User: One tryptophan stands out at this target's binding site, among phenylalanines, tyrosines and methionines. I'd like to learn what a small three-helix binder should place around it. The target is the TsetseEP domain-containing protein from the stable fly, Stomoxys calcitrans, and the sequence may be one domain of it.
Target sequence: MVVGRTMPQAIINYLIFTVAVSGICRCQAFLLTRTNLECFDDYREKQNANTLLYMDSHLACESVVRKRSKLKVLHSKQDIDVELEKWLLAKATEEMCSNMKACSTIEDHGPFFRCYSTTAMQGAHTSLGMHFNASAVAIELNDDLGEDQKDVMRCTLQARQKFTDDWIDIYRQLLRCLDSI
Starting binder, 64 residues: FKEEFKEEKEELLDRAKELRKSKDSSFDLFFLFQDMAVLGIYFAEFGDEEEAYEVIKEFISIFS

Co-folded model of the target and the binder:
């Protein structure tokens, strides 16, 4: 993504300069500047709303336990390799850091910002998916937890997963908003 | 812009240094990379593109 400097910034700077001289295009310069600012304002508003929704969802998870009746549940422990999932997350993290370092060799600012922002988005998506899979398995395999405790942890994990998915999507929406200007 | 940029830059760099100390914070690291990307793009758009470029490179170097 060529964000900010190649097309929208040049247009904004040109319009601001001509408006300062003439006064006629002042509304257009304001609208162009406001449009870019609106992308960031929308991003901040959506992320704040996402955080509040997560806090509400997290709080609601305790209500689930209080309504649950006593159940006899026959558990079939799935032998899922939790250590493999942890290893895969570590490798994904190392790969993300390596890709970010590769971005730092780019001297042209536009391609650099595109490399960095794309790498951050892709790395987050992959690595967090692996983390949630490993966490889900760890909850099920913990023999020291009762079903009520596992229900709260499942609920909390699902709320955190939704928060994370929406966070990444809101970031993606910001990048698309900036590209459409 | 300079004062807001300096305050957000310092906050994110401090978070990066704290996360580097913790072995169990790879999850939060991805949020931090996205926050730094948003900061960098914002100040490249409305501030100094060269400074935003150098700040993101400094941030990446913390994890190299």
């Amino acid at each position: 993504m060529v964000v900010g400097r190649t097309m929208p910034q040049a247009i904004i700077n040109y319009l601001i300069f001509t408006v300062a001289v003439s006064g006629i295009c002042r509304c257009q310069a304001f609208l162009l500047t406001r449009t870019n600012l609106e992308c960031f304002d929308d991003y901040r508003e959506k992320q704040n709303a996402n955080t509040l929704l997560y806090m509400d969802s997290h709080l609601a998870c305790e209500s689930v336990v209080r309504k649950r009746s006593k159940l006899k549940v026959l558990h079939s422990k799935q032998d899922i390799d939790v250590e493999l999932e942890k290893w895969l997350l570590a490798k994904a993290t190392e790969e993300m850091c390596s890709n970010m370092k590769a971005c730092s060799t780019i001297e042209d600012h536009g391609p650099f910002f595109r490399c960095y922002s794309t790498t951050a988005m892709q790395g987050a998506h992959t690595s967090l998916g692996m983390h949630f899979n490993a966490s889900a398995v760890a909850i099920e395999l913990n023999d020291d937890l009762g079903e009520d405790q596992k229900d709260v942890m499942r609920c909390t994990l699902q709320a955190r997963q939704k928060f994370t998915d929406d966070w990444i999507d809101i970031y993606r929406q910001l990048l698309r908003c900036l590209d459409s200007i | 812009f300079k004062e807001e940029f300096k305050e957000e830059k310092e906050e994110l760099l401090d978070r990066a240094k704290e996360l580097r100390k913790s072995k169990d914070s790879s999850f939060d690291l991805f949020f931090l990379f996205q926050d730094m990307a948003v900061l960098g793009i914002y100040f490249a758009e409305f501030g100094d593109e060269e400074e935003a470029y150098e700040v993101i490179k400094e941030f990446i170097s913390i994890f190299s």
What does the starting interface look like?

Reply: The tryptophan is the target's Trp167. In the starting model, binder helix 2 lies along it: Phe31 packs against it and Gln34 hydrogen-bonds to it. Further along that helix, Phe30 and Phe33 reach the target's Met96, while Val38 and Tyr42 reach its Phe40. Helix 3 covers another greasy patch, with Ile56 and Ile60 against the target's Phe112 and Tyr116. None of this has been tested at the bench: structures and outcomes alike are computed, not measured. Each round is compared with the working design, meaning the best one so far.

User: Round one swaps tyrosine 42 to lysine in helix 2 and phenylalanine 63 to lysine in helix 3. What happens?

Reply: Predicted affinity is lower, so the working design stays as it was. Tyr42 packs against the target's Leu37 and Phe40, whereas Phe63 only grazes Cys97. With both lysines in, the model finds no reliable placement, so there are no new contacts to read. A likely reason is that charged lysine is a poor stand-in for an aromatic ring beside Leu37 and Phe40, but the two swaps can't be separated.

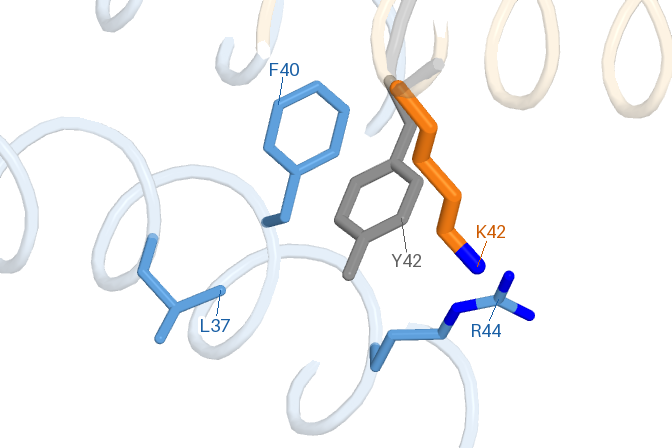
Tyrosine 42 to lysine, with the old side chain gray, the new one orange and the target's Leu37, Phe40 and Arg44 blue. In every panel, a dashed line is a polar contact in that particular model; only those that persist from model to model count as bonds in the text.

User: Next, a single swap in helix 2: leucine 29 to arginine. Does the longer, charged side chain find a partner?

Reply: None that the model can show, and the swap is predicted to weaken binding. The working design keeps Leu29, which packs on the target's Thr93. With arginine, the binder is no longer placed with any confidence. Perhaps a positive charge is simply unwelcome at this largely nonpolar part of the interface.

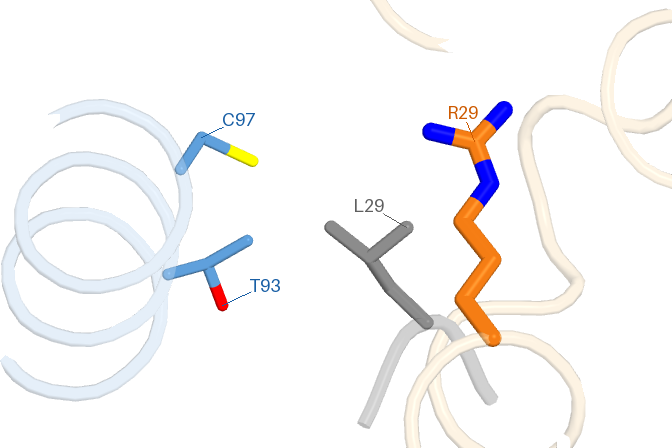
Leucine 29 to arginine, near the target's Thr93 and Cys97.

User: Round three makes three swaps in helix 2: aspartate 28 to glutamate, glutamine 34 to leucine, and phenylalanine 46 to asparagine. How do they fare together?

Reply: Together they are predicted to be helpful, and all three enter the working design. Residue 28 has no steady target contact before or after. Gln34 packs on the target's Ala120 and Tyr171 and hydrogen-bonds to Trp167; Leu34 gives up that bond but packs on all three. Phe46 leaves Asn36, Leu37 and Phe40, and Asn46 touches nothing steadily. Elsewhere, binder Phe33 gains Tyr116 and Tyr53 gains Phe113, while Ala44 loses Phe113. Leucine's nonpolar fit beside Trp167 may contribute, but no single swap can claim the gain.

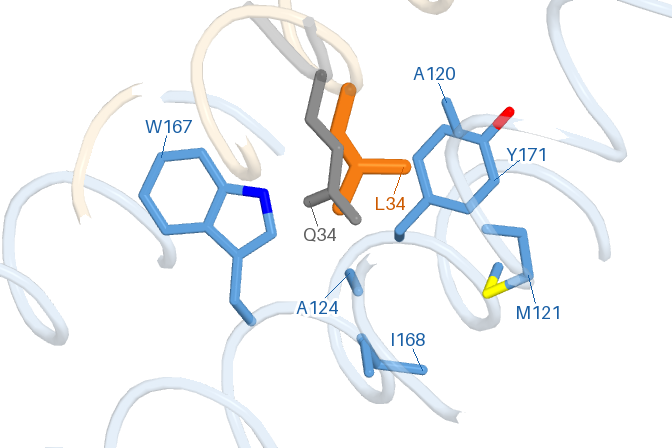
Glutamine 34 to leucine, with the target's Ala120, Met121, Ala124, Trp167, Ile168 and Tyr171.

User: Now phenylalanine 27 to arginine at the start of helix 2, with glutamate 49 to leucine in helix 3. Could arginine do well there?

Reply: It does find a partner, yet predicted affinity falls and the working design is unchanged. Phe27 packs on the target's Leu128, Phe132, Arg160 and Phe163. Arg27 forms a salt bridge with Glu85 and still packs on Phe132, but it loses Leu128 and Phe163 and brings its positive charge close to Arg160. Leu49 barely meets His109, where Glu49 had packed on Phe113. Tyr53 also loses its hydrogen bond to the backbone of Ile106. The lost aromatic packing and the like charges may outweigh the salt bridge, though the swap at 49 could share the blame.

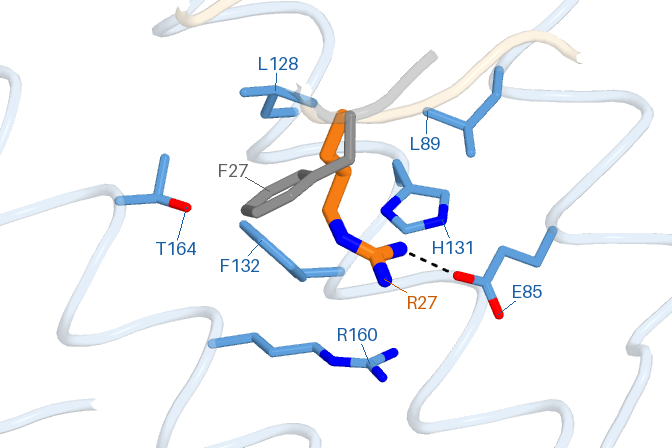
Phenylalanine 27 to arginine, with the target's Glu85, Leu89, Leu128, His131, Phe132, Arg160 and Thr164.

User: What about two milder swaps, methionine 36 to tyrosine in helix 2 and isoleucine 60 to leucine in helix 3?

Reply: The pair is predicted to be harmful, and neither swap is kept. Tyr36 packs on the target's Tyr116 just as Met36 does. Leu60 keeps Met100, Phe112 and Tyr116 but loses Ser104. Nearby, Glu50 loses its hydrogen bond to His109, and Tyr53 loses both its bond to the Ile106 backbone and its packing on Glu107. Those losses fit a weaker interface, but they don't show which swap causes them.

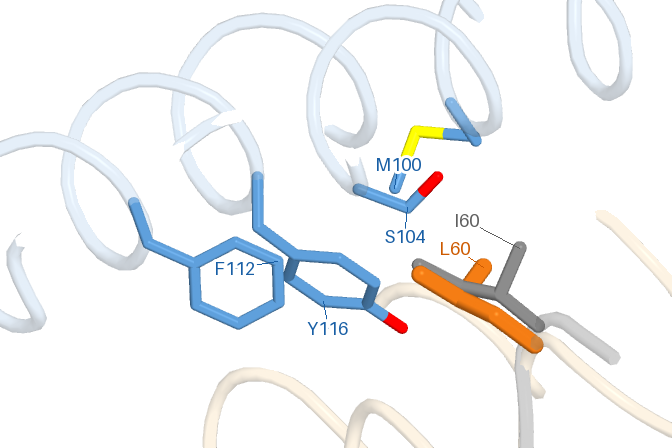
Isoleucine 60 to leucine, with the target's Met100, Ser104, Phe112 and Tyr116.

User: Next come phenylalanine 30 to glutamate in helix 2 and lysine 57 to tyrosine in helix 3. What does the model say?

Reply: Predicted affinity drops sharply, and the working design keeps both original residues. Phe30 sits in a pocket made by the target's Ala92, Thr93, Met96, Gly123 and Leu128. Lys57 hydrogen-bonds to the backbone of Ser104 and packs on Phe112. After the swaps, no trustworthy placement remains. A negative charge is probably costly in Phe30's mostly nonpolar pocket, although losing Lys57 may matter too.

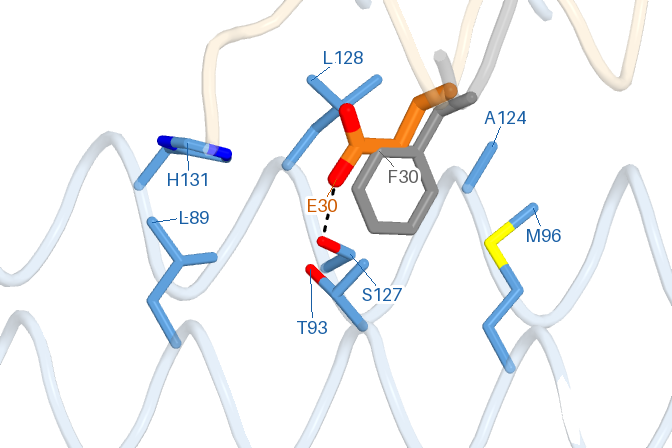
Phenylalanine 30 to glutamate, with the target's Leu89, Thr93, Met96, Ala124, Ser127, Leu128 and His131.

User: Alanine 37 to valine, in the middle of helix 2, adds very little bulk. Is it noticed?

Reply: Very much so: this lone swap is predicted to weaken binding greatly, and Ala37 stays. Ala37 packs on the target's Tyr116 and Tyr171; Val37 keeps only Tyr116. The whole pose shifts, and contacts disappear elsewhere: Leu34 leaves Tyr171, while Glu49 and Ala52 leave Phe113. Ile41 gains Phe113 in return. The contacts record the disturbance but don't explain why so small a change sets it off.

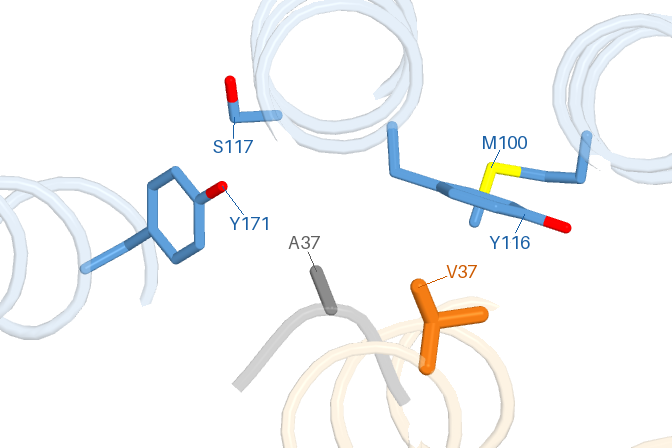
Alanine 37 to valine, with the target's Met100, Tyr116, Ser117 and Tyr171.

User: In helix 3, suppose tyrosine 53 becomes leucine and isoleucine 60 becomes tryptophan. Does extra bulk at 60 help?

Reply: Not in this combination: predicted affinity is far lower, and the working design stands. Tyr53 hydrogen-bonds to the backbone of Ile106 and packs on the target's Glu107, His109, Phe112 and Phe113. Ile60 packs on Met100, Ser104, Phe112 and Tyr116. With both replaced, the model can't settle the complex. Tryptophan may be too large for the space Ile60 fills, but the loss of Tyr53 is tangled up with it.

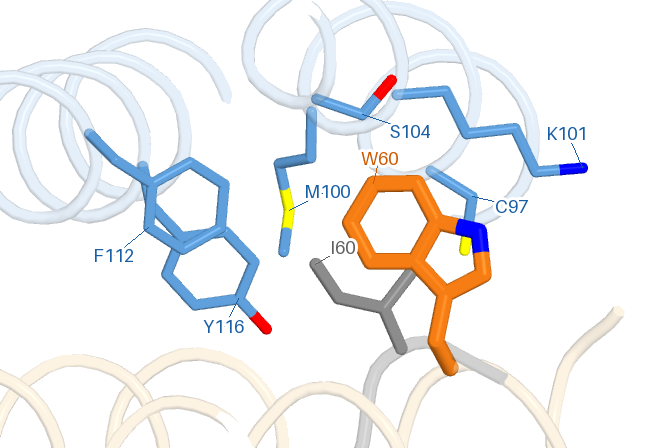
Isoleucine 60 to tryptophan, with the target's Cys97, Met100, Lys101, Ser104, Phe112 and Tyr116.

User: Round nine is one swap near the end of helix 2, alanine 44 to isoleucine. Alanine has no steady contact there, so does anything change?

Reply: A great deal: the swap is predicted to strengthen binding by a wide margin, and Ile44 joins the working design. It now packs on the target's Phe113. Two other contacts appear, a salt bridge from Asp24 to Lys86 and packing of Leu34 on Met121. The simplest inference is that a larger nonpolar side chain fills space beside Phe113 that alanine leaves open.

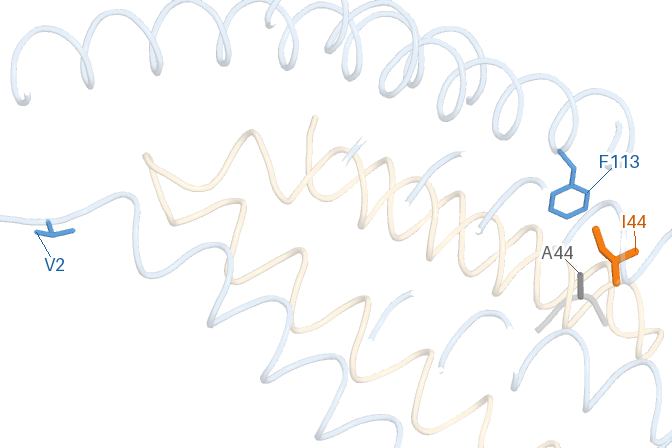
Alanine 44 to isoleucine, with the target's Val2 and Phe113.

User: With Ile44 in place, try phenylalanine 1 to methionine in the leading loop, plus serine 26 to leucine and phenylalanine 30 to isoleucine in helix 2. What follows?

Reply: Predicted affinity falls heavily, and none of the three is kept. Met1 still packs on the target's Leu37, as Phe1 does. Leu26 adds Thr93 and Ser127 to the Leu89 contact of Ser26. Ile30, however, loses Ala92, Thr93, Met96 and Gly123, keeping Leu128 and gaining Ala124 and Ser127. The new salt bridge from Asp24 to Lys86 is also gone. Isoleucine may be too small to fill the space of the phenylalanine ring, but this round doesn't isolate it.

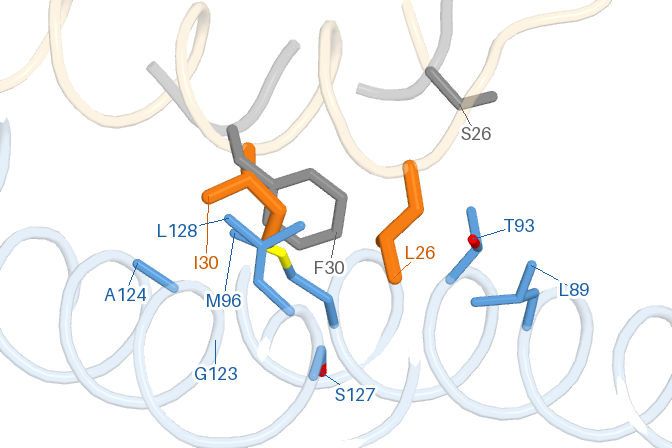
Phenylalanine 30 to isoleucine and serine 26 to leucine, with the target's Leu89, Thr93, Met96, Gly123, Ala124, Ser127 and Leu128.

User: Back to position 37, this time alanine to leucine, along with glutamate 8 to glutamine in helix 1 and serine 64 to asparagine at the tail. Is leucine treated like valine?

Reply: Apparently not. The trio is predicted to be harmless, with affinity about the same, so the working design is left alone. Leu37 keeps the target's Tyr116 and Tyr171 and adds Ser117. Residue 8 has no steady contact either way, and residue 64 merely brushes Lys101. Asp35 does lose its hydrogen bond to Tyr43 and its salt bridge with Arg44, while Leu29 gains Thr93. Size alone therefore can't explain the valine result, though this design also carries Ile44 and two companion swaps.

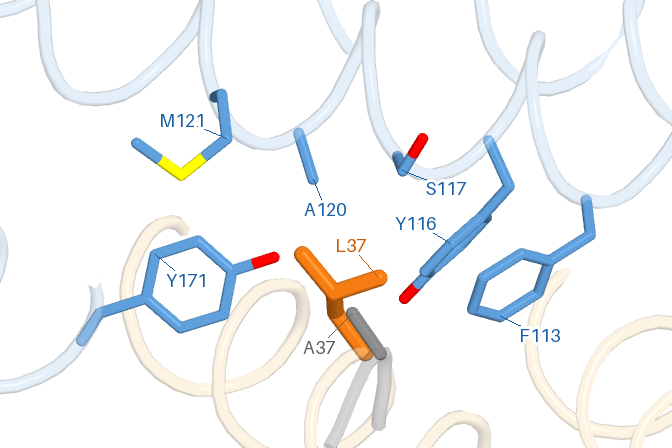
Alanine 37 to leucine, with the target's Phe113, Tyr116, Ser117, Ala120, Met121 and Tyr171.

User: Now phenylalanine 1 to methionine again, paired with glutamate 8 to lysine in helix 1. Which way does it go?

Reply: Upward: predicted affinity is higher, and both swaps are carried forward. Met1 packs on the target's Leu37 as Phe1 did. Lys8 lies near Arg44, a like charge that would normally count against it, and Glu49 and Tyr53 both lose Phe113. The listed contacts don't account for the improvement, and the two swaps can't be told apart.

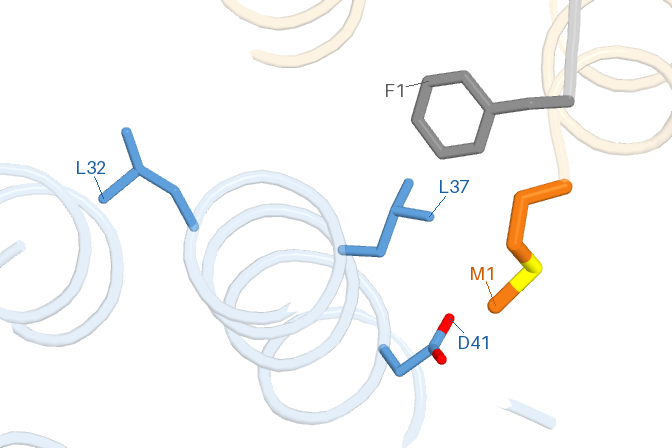
Phenylalanine 1 to methionine, with the target's Leu32, Leu37 and Asp41.

User: From there, methionine 1 goes to leucine, glutamate 4 to aspartate in helix 1, and leucine 29 to valine in helix 2. Any effect?

Reply: Predicted affinity barely moves, so the working design keeps its own residues. Leu1 still packs on the target's Leu37. Glu4 sits near the like-charged Asp41, and the shorter Asp4 has no steady contact. Val29 touches Thr93 and Met96 only lightly, much as Leu29 touches Thr93 and Cys97. These are conservative swaps at lightly used positions, which probably explains the small response.

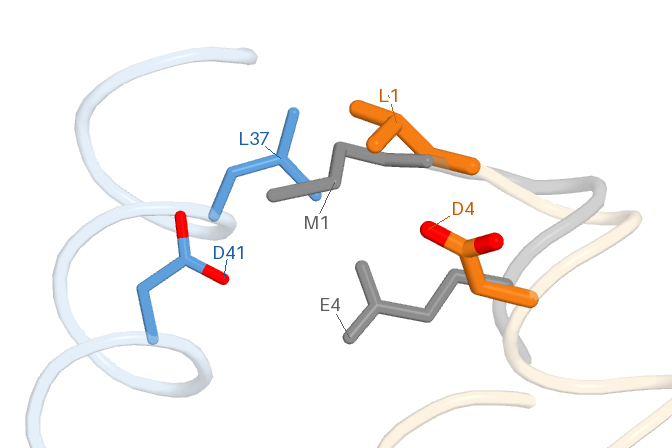
Methionine 1 to leucine and glutamate 4 to aspartate, with the target's Leu37 and Asp41.

User: Tyrosine 53 to phenylalanine, alone, removes only a hydroxyl. How much does that matter?

Reply: Hardly at all: the swap is predicted to be neutral, and Tyr53 stays. Phe53 can't make the side-chain hydrogen bond to the backbone of Ile106, and it loses Glu107. It keeps the target's His109 and Phe112, and gains Phe113. The retained ring and its added packing may offset the lost bond.

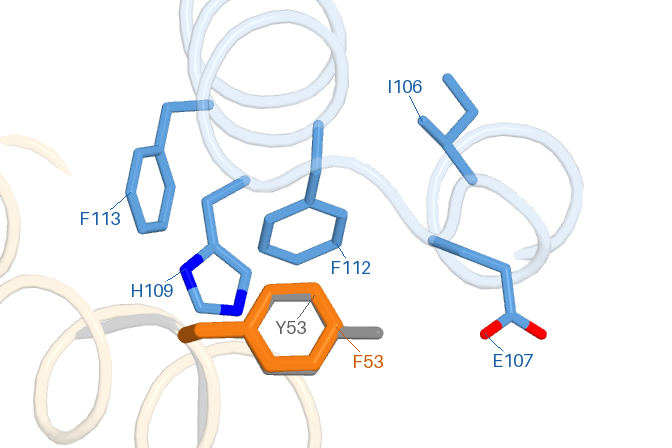
Tyrosine 53 to phenylalanine, with the target's Ile106, Glu107, His109, Phe112 and Phe113.

User: And glutamate 45 to aspartate, late in helix 2?

Reply: No real change in predicted affinity, and Glu45 remains. Both residues hydrogen-bond to the target's Asn36. Aspartate is shorter but has the same charge and can make the same kind of bond, which fits the flat result.

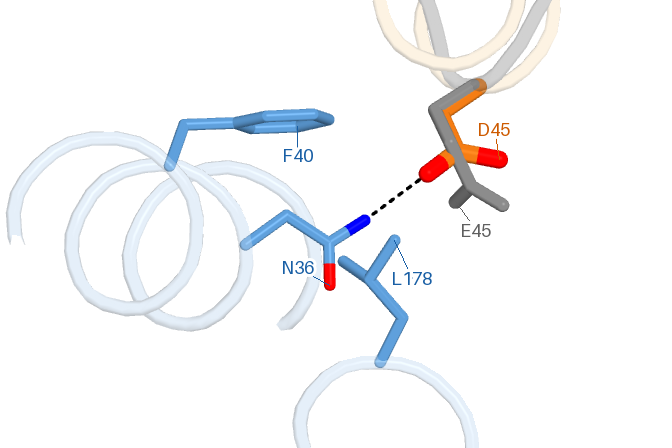
Glutamate 45 to aspartate, with the target's Asn36, Phe40 and Leu178.

User: Next, phenylalanine 30 to aspartate and alanine 37 to histidine in helix 2, with glutamate 50 to lysine in helix 3. Do the polar groups find partners?

Reply: Some do, but the set is predicted to weaken binding, and the working design is kept. Asp30 hydrogen-bonds to the target's Ser127 and packs on Ala124 and Leu128, but leaves Ala92, Thr93, Met96 and Gly123. His37 keeps Tyr116, adds Ser117 and bonds to Tyr171. Lys50 barely reaches His109, to which Glu50 hydrogen-bonds. Losing the ring at 30 is a plausible cost that one new bond doesn't repay, though the other swaps may contribute.

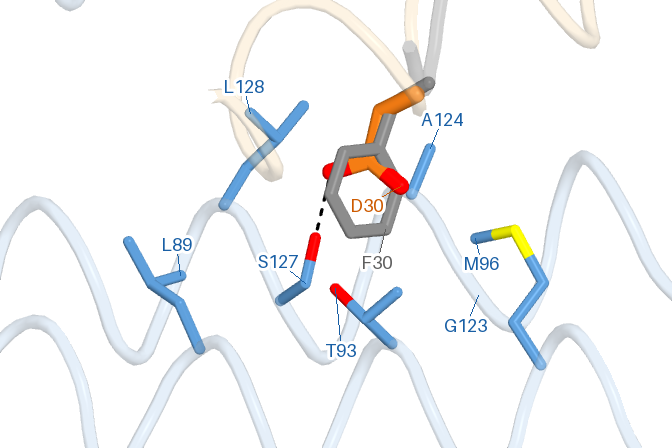
Phenylalanine 30 to aspartate, with the target's Leu89, Thr93, Met96, Gly123, Ala124, Ser127 and Leu128.

User: Position 27 again: phenylalanine to asparagine, with isoleucine 41 to methionine, both in helix 2. What now?

Reply: Predicted affinity is lower, and both original residues stay. Phe27 packs on the target's Tyr54, Leu128, Phe132, Arg160 and Phe163; Asn27 retains only Leu128. Met41 does well on paper, keeping Phe40 and Phe113 and adding Tyr171, Leu175 and Leu178. Asparagine is small and polar, so it probably can't replace the ring's packing, but the pairing leaves some doubt.

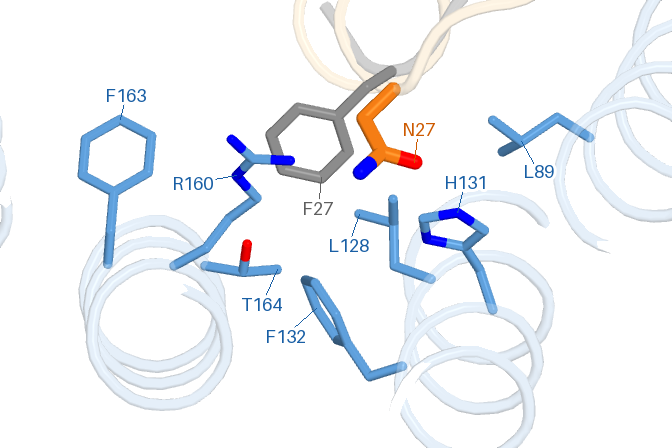
Phenylalanine 27 to asparagine, with the target's Leu89, Leu128, His131, Phe132, Arg160, Phe163 and Thr164.

User: Then phenylalanine 30 to tyrosine in helix 2, with isoleucine 56 to phenylalanine in helix 3. Both new residues are aromatic, so does the interface hold?

Reply: It doesn't: the pair is predicted to be strongly harmful, and the working design is unchanged. Phe30 still fills its pocket of Ala92, Thr93, Met96, Gly123 and Leu128, while Ile56 packs on the target's Phe112, Phe113 and Tyr116. After the swaps, no dependable placement is left. Tyrosine's added hydroxyl may not suit the pocket, or phenylalanine may be too bulky at 56; the round can't say which.

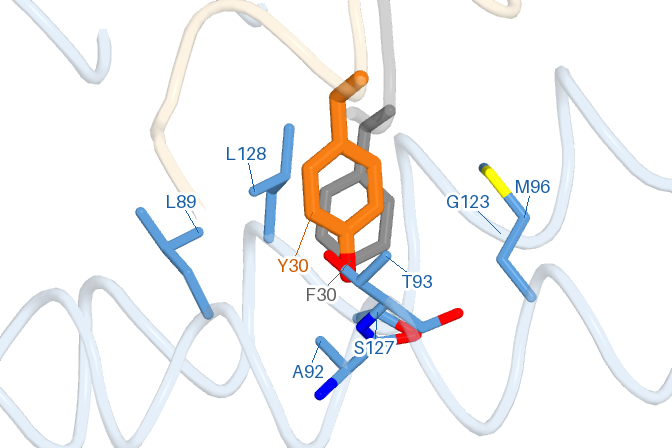
Phenylalanine 30 to tyrosine, with the target's Leu89, Ala92, Thr93, Met96, Gly123, Ser127 and Leu128.

User: Where does that leave the best design?

Reply: The best overall is the working design from the round that added Met1 and Lys8. It also carries Glu28, Leu34, Ile44 and Asn46, and its predicted affinity is far higher than the starting binder's.
Final binder: MKEEFKEKKEELLDRAKELRKSKDSSFELFFLFLDMAVLGIYFIENGDEEEAYEVIKEFISIFS

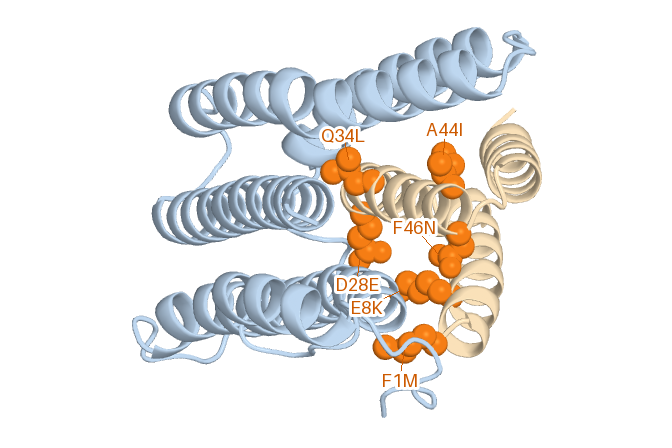
The whole final complex, target pale blue and binder pale orange, with the side chains that differ from the start as orange spheres.

User: So what does this target want from a binder?

Reply: The predictions favor a greasy, well-fitted helix 2. Keep phenylalanine at 30: every replacement tried, whether acidic, isoleucine or tyrosine, came out worse, though always with companion swaps. Phenylalanine also looks best at 27, where arginine and asparagine both fell short in pairs. Leucine at 34 suits the surroundings of the target's Trp167, but its benefit was never isolated. The clearest single lesson is isoleucine at 44, packing on Phe113.

On helix 3, the predictions favor an aromatic ring at 53, where tyrosine and phenylalanine score alike, and isoleucine at 56 and 60, where the alternatives failed only in combination. An acid at 45 serves Asn36 whether it is long or short.

What to avoid is charge in greasy places: arginine at 29 is a clear case, lysine at 42 a probable one. Treat 37 with care, since valine does great harm while leucine, in a later design, is tolerated. And don't judge by contacts alone: asparagine at 46 and lysine at 8 both arrived in improved designs without making an obviously good one.